# Side-chain swaps in a minibinder against a glutaredoxin family protein

This site on a glutaredoxin family protein posed a mixed chemical problem. Aromatic and aliphatic side chains lay among charged residues and loops with exposed backbone, so a binder had to cover nonpolar surface while satisfying any polar groups it shielded from water.

Target sequence: MANIQHVEGQDKGKVLIYTLSTCSWCKKTKRLLKDLKVAYDYIDVDLEDMEEQDRLELIIMKFNPRASFPTIVINDTESINGYKPREIKERFK

Starting binder, a helical design of 63 residues: MTLREISRLLAEFEAVVMRHGLAAAERAMEATVRSLSPSDRRRLMKFYRRMAAGWPEQARQLQ

Here is the predicted structure of the unmutated complex.
Amino acid sequence: MANIQHVEGQDKGKVLIYTLSTCSWCKKTKRLLKDLKVAYDYIDVDLEDMEEQDRLELIIMKFNPRASFPTIVINDTESINGYKPREIKERFK
Amino acid sequence: MTLREISRLLAEFEAVVMRHGLAAAERAMEATVRSLSPSDRRRLMKFYRRMAAGWPEQARQLQ
């Protein structure tokens, strides 16, 4: 079972970010969402055990075939793949 | 090697890319990758490729 962390903010929909805990672009993405005051959840995929990492990989690939980090999934239907500050700002303005 | 140690290697690689470019980072990581067990190497390379694929276009051009 993945360890989901929650960051408080304004409800802009279901926002779930798949990250690596030490990745600088993932950290910049989390910081941008916090600055925009967007409520979000995140999973640091690298801190999950191998079985859970494999399960998460398949989930991520439904939205992002490269399974790159970070991947921001919105309302379980769309994603922003990678650190894209202009796209993120536009989506959550 | 623990998952946390793999994550730290990825962070170190990213730092080298930002300071010295991708080619230098690949050289620096080559010795480390060669020292890992086959399973740790596969995991490291998987996460490295996925981390690099998520970089902004500007950072990829630092290569």

All structures and outcomes were computed from models of the interface, not measured. Each mutant was built on and compared with the incumbent, the best design up to that point.

## p.Leu3Tyr/p.Met51Trp

The p.Leu3Tyr/p.Met51Trp mutant was predicted to bind worse than the starting design. Binder Leu3, in helix 1, had rested against target Asp46 and Gln53, and binder Met51, in helix 3, against target Leu20 and Cys23. The mutant could not be placed reliably. Crowding by either larger ring was a possible cause.

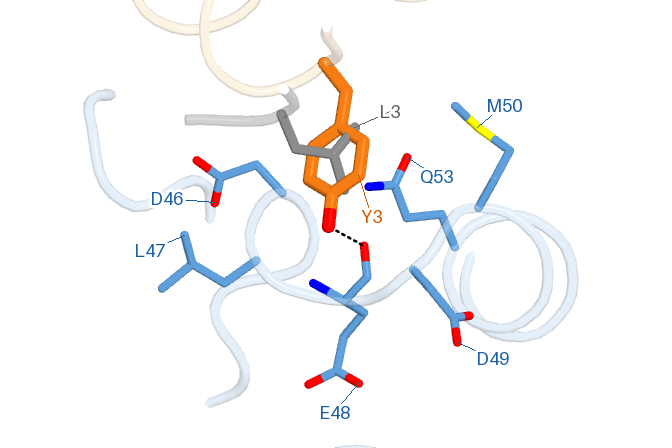
The p.Leu3Tyr swap near target Asp46 and Gln53, with the old side chain gray, the new one orange and target residues blue. In every panel, a dashed line is a polar contact in that particular model; the text follows the consensus of the predictions, so the two can differ.

## p.Glu14Pro

The helix 1 swap p.Glu14Pro underperformed in silico. The glutamate had hydrogen-bonded to both the side chain and backbone of target Ser24. Proline could offer no equivalent bonds and may have distorted the helix; no dependable binding mode emerged.

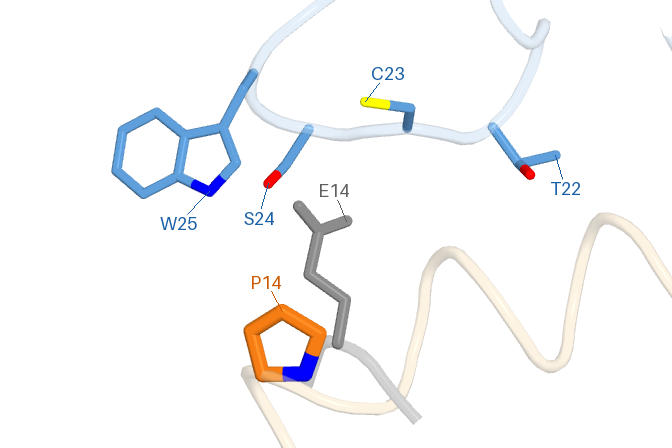
The p.Glu14Pro mutant laid onto the incumbent's pose, beside target Thr22 through Trp25.

## p.Phe47Leu/p.Met51Gln

Predicted binding was essentially unchanged by p.Phe47Leu/p.Met51Gln, both in helix 3. The smaller leucine kept the phenylalanine's contacts with target Leu20 and Phe69 but lost Val45 and Gln53. The glutamine left target Leu20 and Cys23 for Ser68 and Phe69, hydrogen-bonding to the latter's backbone. The binder shifted, gaining some contacts and losing others, which may have balanced out. Neither swap was kept.

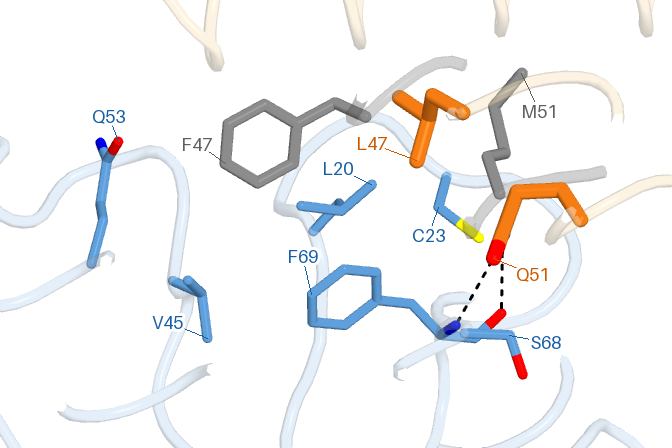
The p.Phe47Leu/p.Met51Gln swaps among target Leu20, Cys23, Val45, Gln53, Ser68 and Phe69.

## p.Arg4Gly/p.Gln58Phe

The pair p.Arg4Gly/p.Gln58Phe was computed to be unfavorable. Neither binder Arg4 (helix 1) nor Gln58 (helix 3) had touched the target steadily, and the mutant's placement was uncertain, so contacts did not explain the result. The flexibility of glycine may have loosened helix 1.

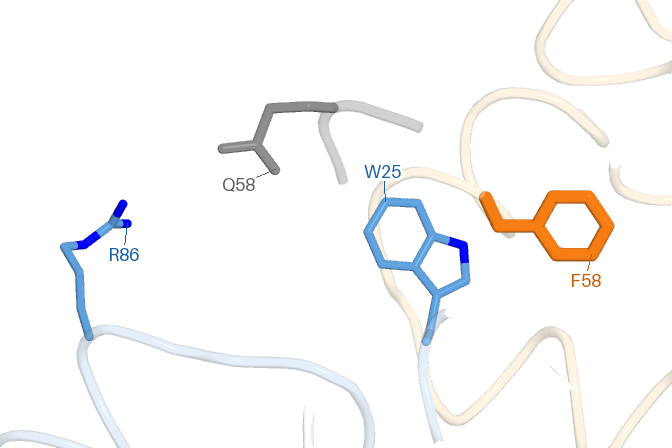
The p.Gln58Phe swap laid onto the incumbent's pose, near target Trp25 and Arg86.

## p.Phe13Tyr/p.Met18Leu

With p.Phe13Tyr/p.Met18Leu in helix 1, the design was predicted to bind far better and became the incumbent. Binder position 13 made no steady target contact with either ring, while Leu18 lay against target Trp25 as methionine had. Binder Glu14 gained contact with target Cys23, and binder Phe47 lost target Val45.

These small changes did not account for so large a gain. The less flexible leucine may have fitted the indole better, or tyrosine may have helped indirectly, but neither was tested alone.

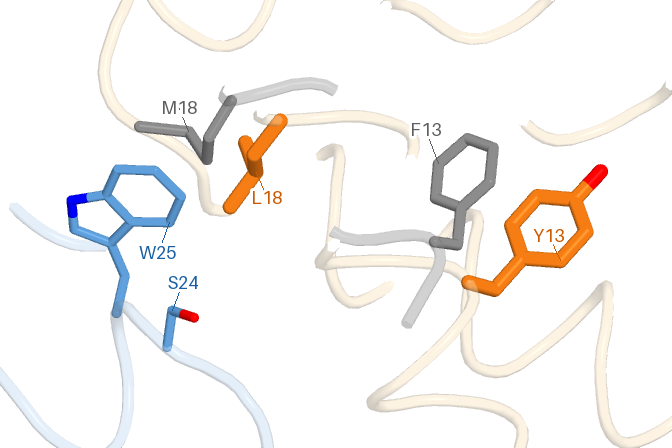
The p.Phe13Tyr/p.Met18Leu swaps with target Ser24 and Trp25.

## p.Ser7Ala/p.Ala59Met

The p.Ser7Ala/p.Ala59Met mutant outperformed the incumbent in silico, and both swaps were carried forward. In helix 1, binder Ala7 gave up serine's hydrogen bond to target Asp46 and only grazed target Ser21, Thr22, Asp46 and Leu47. In helix 3, binder Met59 kept alanine's contact with target Trp25, while binder Pro56 lost target Tyr83. Alanine's preference for helices or methionine's greater nonpolar surface could have outweighed the losses.

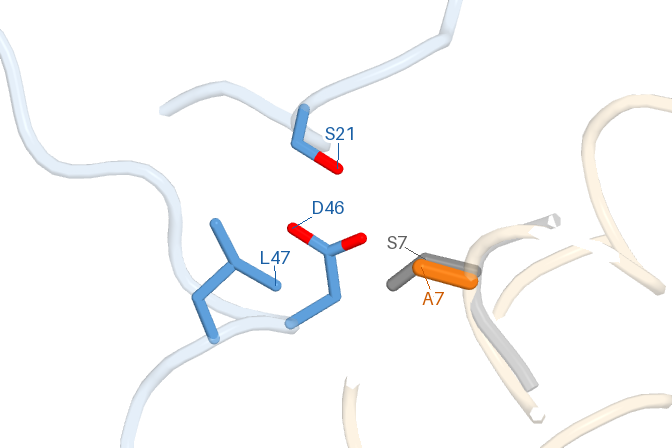
The p.Ser7Ala swap beside target Ser21, Asp46 and Leu47.

## p.Leu3Pro/p.Met51Gln

Combining p.Leu3Pro/p.Met51Gln was predicted to weaken binding sharply. Binder position 3 moved from target Leu47 to Asp46, Met50 and Gln53. Binder Gln51 traded target Cys23 for Phe69, again bonding to its backbone, and binder Phe47 lost target Leu20 and Asp46. Since glutamine had been tolerated in an earlier pairing, a proline disturbing helix 1 was the likelier, though unproven, cause.

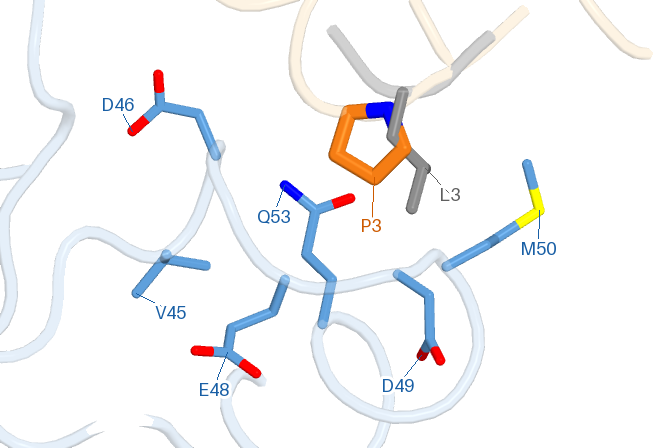
The p.Leu3Pro swap near target Asp46, Met50 and Gln53, with the old binder laid onto the new pose.

## p.Met59Tyr

The single swap p.Met59Tyr was computed to be about neutral, so methionine stayed. Both side chains lay against target Trp25, suggesting that an aromatic ring added little to the nonpolar contact already there.

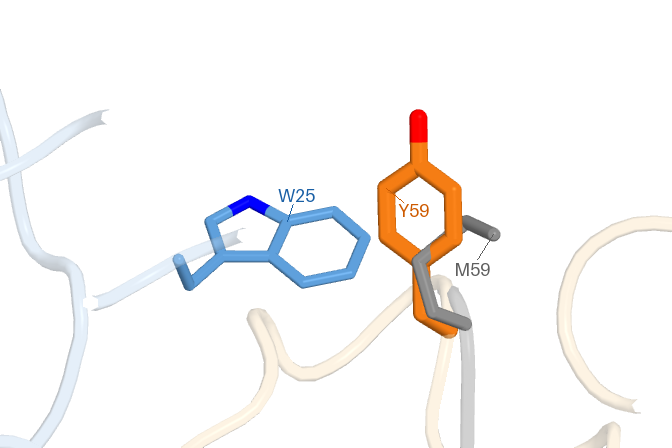
The p.Met59Tyr swap beside target Trp25.

## p.Gly54Ser

In helix 3, p.Gly54Ser was computed to be strongly unfavorable. The glycine had lightly brushed target Ser68, Phe69, Gly82 and Tyr83, and the mutant had no well-defined position on the target. The helix probably passed too close to these loops to admit even a small side chain.

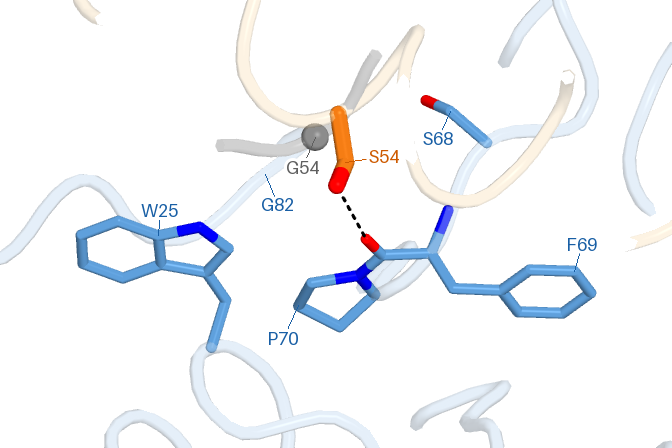
The p.Gly54Ser swap among target Trp25, Ser68, Phe69, Pro70 and Gly82.

## p.Glu14Asn/p.Gly54Val

The p.Glu14Asn/p.Gly54Val mutant was predicted to bind far worse, and gave no trustworthy complex. Binder Glu14 had touched target Cys23 and hydrogen-bonded to target Ser24, which the shorter, neutral asparagine may not have managed. Valine also put a branched side chain where serine had already been costly, so it might have sufficed to cause the loss.

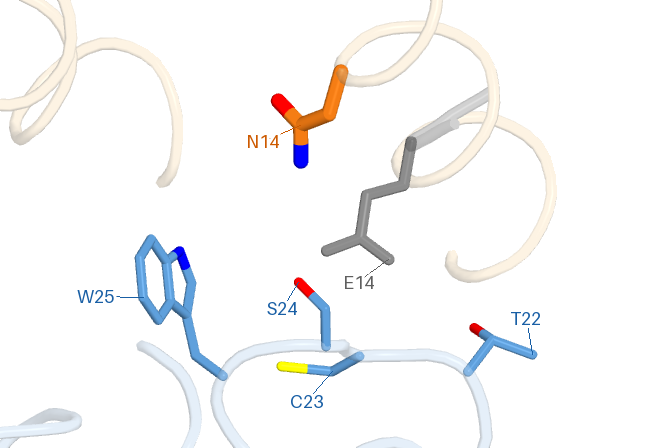
The p.Glu14Asn swap beside target Thr22 through Trp25.

## p.Met51Asn

On its own, p.Met51Asn was predicted to strengthen binding, and this mutant became the incumbent. Methionine had touched target Cys23; asparagine instead met target Ser68 and hydrogen-bonded to the backbone of target Phe69. The binder shifted, bringing its Leu3 against target Leu20, Val45 and Asp46. Losses included the salt bridge from binder Lys46 to target Glu57 and the contact of binder Phe47 with target Leu20.

A neutral amide seemed suited to this exposed backbone. Glutamine had bonded there too, without a gain, so either asparagine's shorter reach mattered or glutamine's accompanying swaps had masked a benefit.

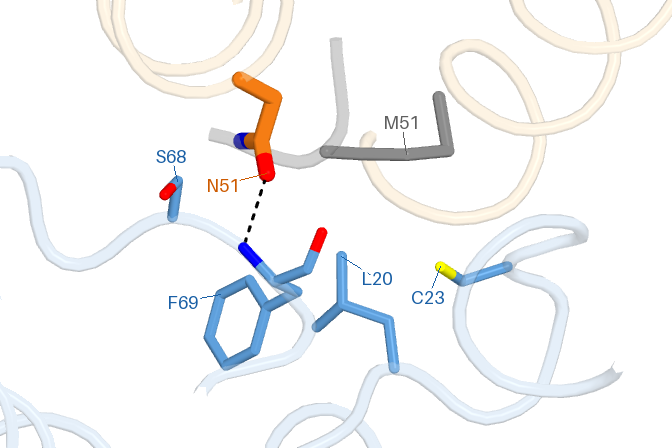
The p.Met51Asn swap with target Leu20, Cys23, Ser68 and Phe69.

## p.Glu14Asp/p.Arg50Leu

The p.Glu14Asp/p.Arg50Leu mutant underperformed by a wide margin in silico. Binder Arg50, in helix 3, had formed a salt bridge with target Glu57 and lain along target Arg66, with a backbone hydrogen bond to it. Binder Glu14 had spanned target Cys23 to Trp25. Leucine removed a charge and aspartate shortened a reach; either could explain why the docking became uncertain.

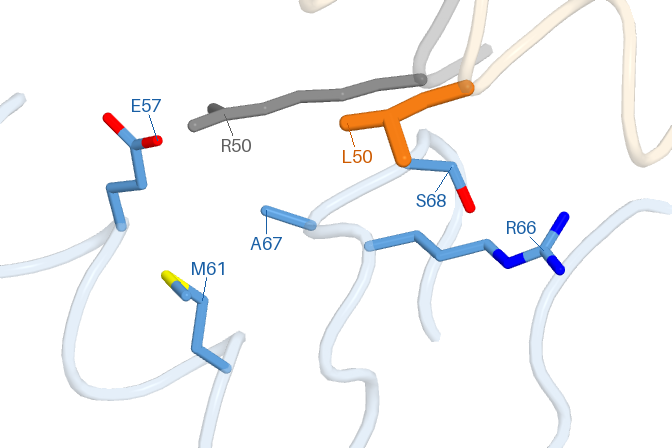
The p.Arg50Leu swap near target Glu57, Met61 and Arg66.

## p.Arg50Asp/p.Gln61Arg

Much weaker binding was predicted for p.Arg50Asp/p.Gln61Arg, and its orientation on the target was unresolved. Aspartate would have faced target Glu57 with a like charge. Binder Gln61, late in helix 3, had touched target Lys84 and Pro85 and bonded to the backbone of target Arg86, so arginine there risked repulsion too.

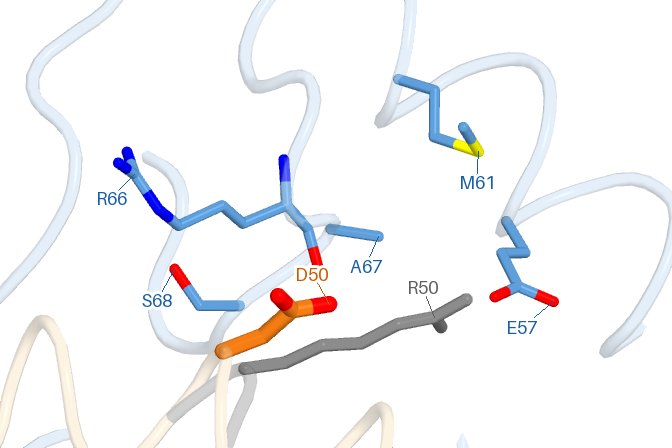
The p.Arg50Asp swap near target Glu57, Arg66 and Ala67.

## p.Leu3Tyr/p.Arg50Asn

The pair p.Leu3Tyr/p.Arg50Asn was computed to be highly unfavorable. Binder Leu3 had nestled among target Leu20, Val45, Asp46 and Gln53, where tyrosine may have been too bulky. Asparagine could not replace arginine's salt bridge to target Glu57. With no reliable model of the complex, both explanations remained tentative.

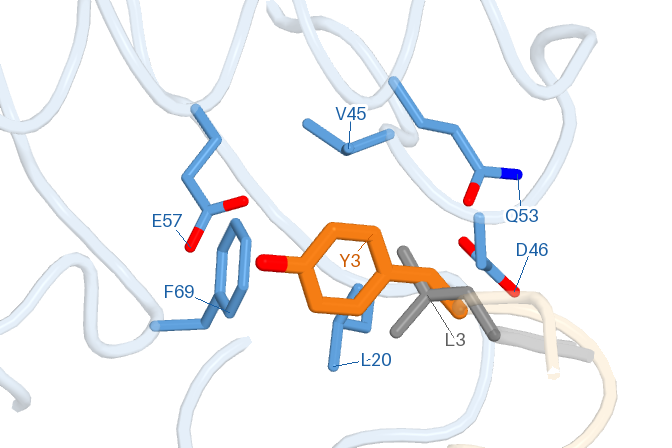
The p.Leu3Tyr swap among target Leu20, Val45, Asp46 and Gln53.

## p.Leu18His/p.Gln58Glu

A design carrying p.Leu18His/p.Gln58Glu was predicted to bind much worse and found no convincing fit. Both original residues had touched target Trp25. By this stage binder Gln58 also contacted target Gly82 and Tyr83, hydrogen-bonding to the latter's backbone. Histidine and glutamate may have been too polar beside the indole, and glutamate lacked glutamine's side-chain hydrogen-bond donor.

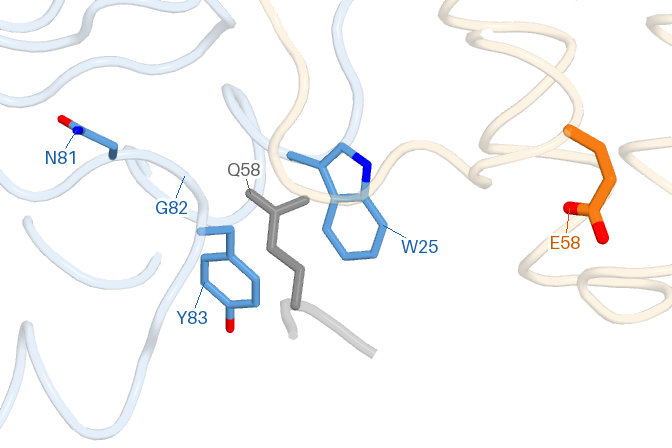
The p.Gln58Glu swap laid onto the incumbent's pose, near target Trp25, Asn81, Gly82 and Tyr83.

## p.Arg4Leu/p.Asn51Asp

The p.Arg4Leu/p.Asn51Asp swaps were predicted to weaken binding greatly, leaving the bound geometry in doubt. Binder Arg4 had leaned on target Leu47, a contact that leucine might in principle have kept. Aspartate seemed the likelier problem, since it would have set a negative charge with no side-chain donor against the backbone of target Phe69, but it was not tested alone.

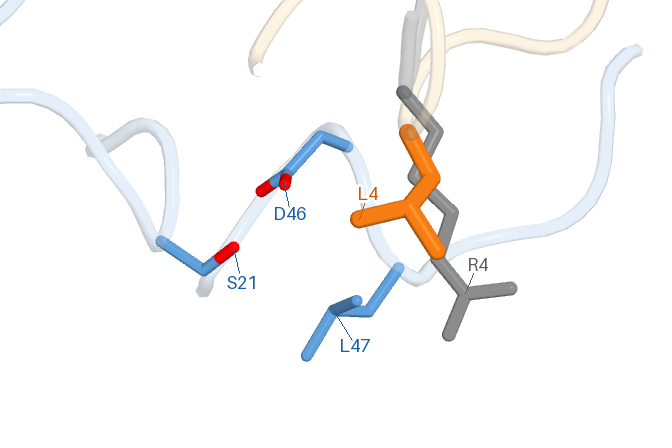
The p.Arg4Leu swap beside target Ser21, Asp46 and Leu47.

## p.Arg50Tyr

The p.Arg50Tyr mutant severely underperformed in silico and could not be positioned with confidence. Tyrosine offered bulk that might have covered target Arg66, but no positive charge for target Glu57. This single swap isolated the arginine's importance, and a lost salt bridge was consistent with the leucine, aspartate and asparagine mutants as well.

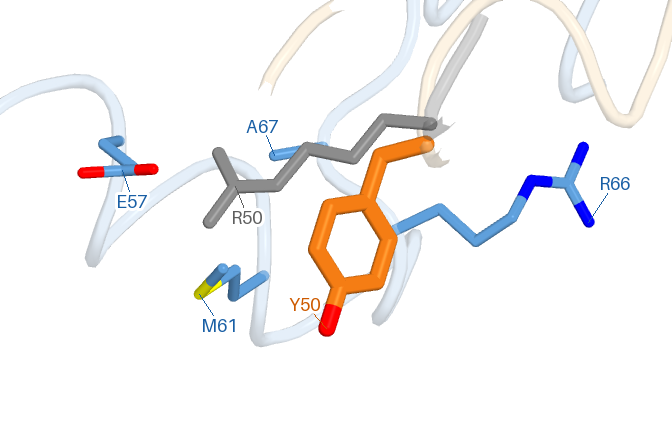
The p.Arg50Tyr mutant laid onto the incumbent's pose, near target Glu57, Met61, Arg66 and Ala67.

## p.Ser7Ala/p.Phe13Tyr/p.Met18Leu/p.Met51Asn/p.Ala59Met

The best design overall carried these five swaps. It was predicted to bind far better than the start, with a confidently modelled interface.

Final sequence: MTLREIARLLAEYEAVVLRHGLAAAERAMEATVRSLSPSDRRRLMKFYRRNAAGWPEQMRQLQ

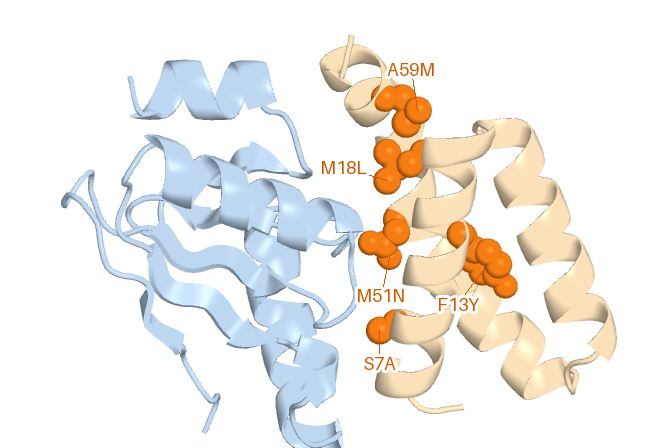
The whole final complex, with the target pale blue, the binder pale orange and side chains that differ from the start as orange spheres.

The predictions favored nonpolar cover for target Trp25, supplied by binder Leu18, Trp55, Met59 and Leu62, with tyrosine about as good at position 59. Early in helix 1, the favored design set aliphatic Leu3 and small Ala7 against target Leu20 and Asp46.

Among polar contacts, single swaps best supported binder Arg50 facing target Glu57 and the short, neutral amide of binder Asn51 at the backbone of target Phe69. Binder Glu14, Gln58 and Gln61 bonded to the target backbone at Ser24, Tyr83 and Arg86 respectively, although the value of each bond was less clear.

The predictions argued most directly against adding a side chain at binder Gly54, replacing Arg50 or putting proline at position 14. Paired swaps also cautioned against tyrosine or proline at binder position 3, histidine at 18, tryptophan at 51, an acid at 51 or 58, and a positive charge at 61.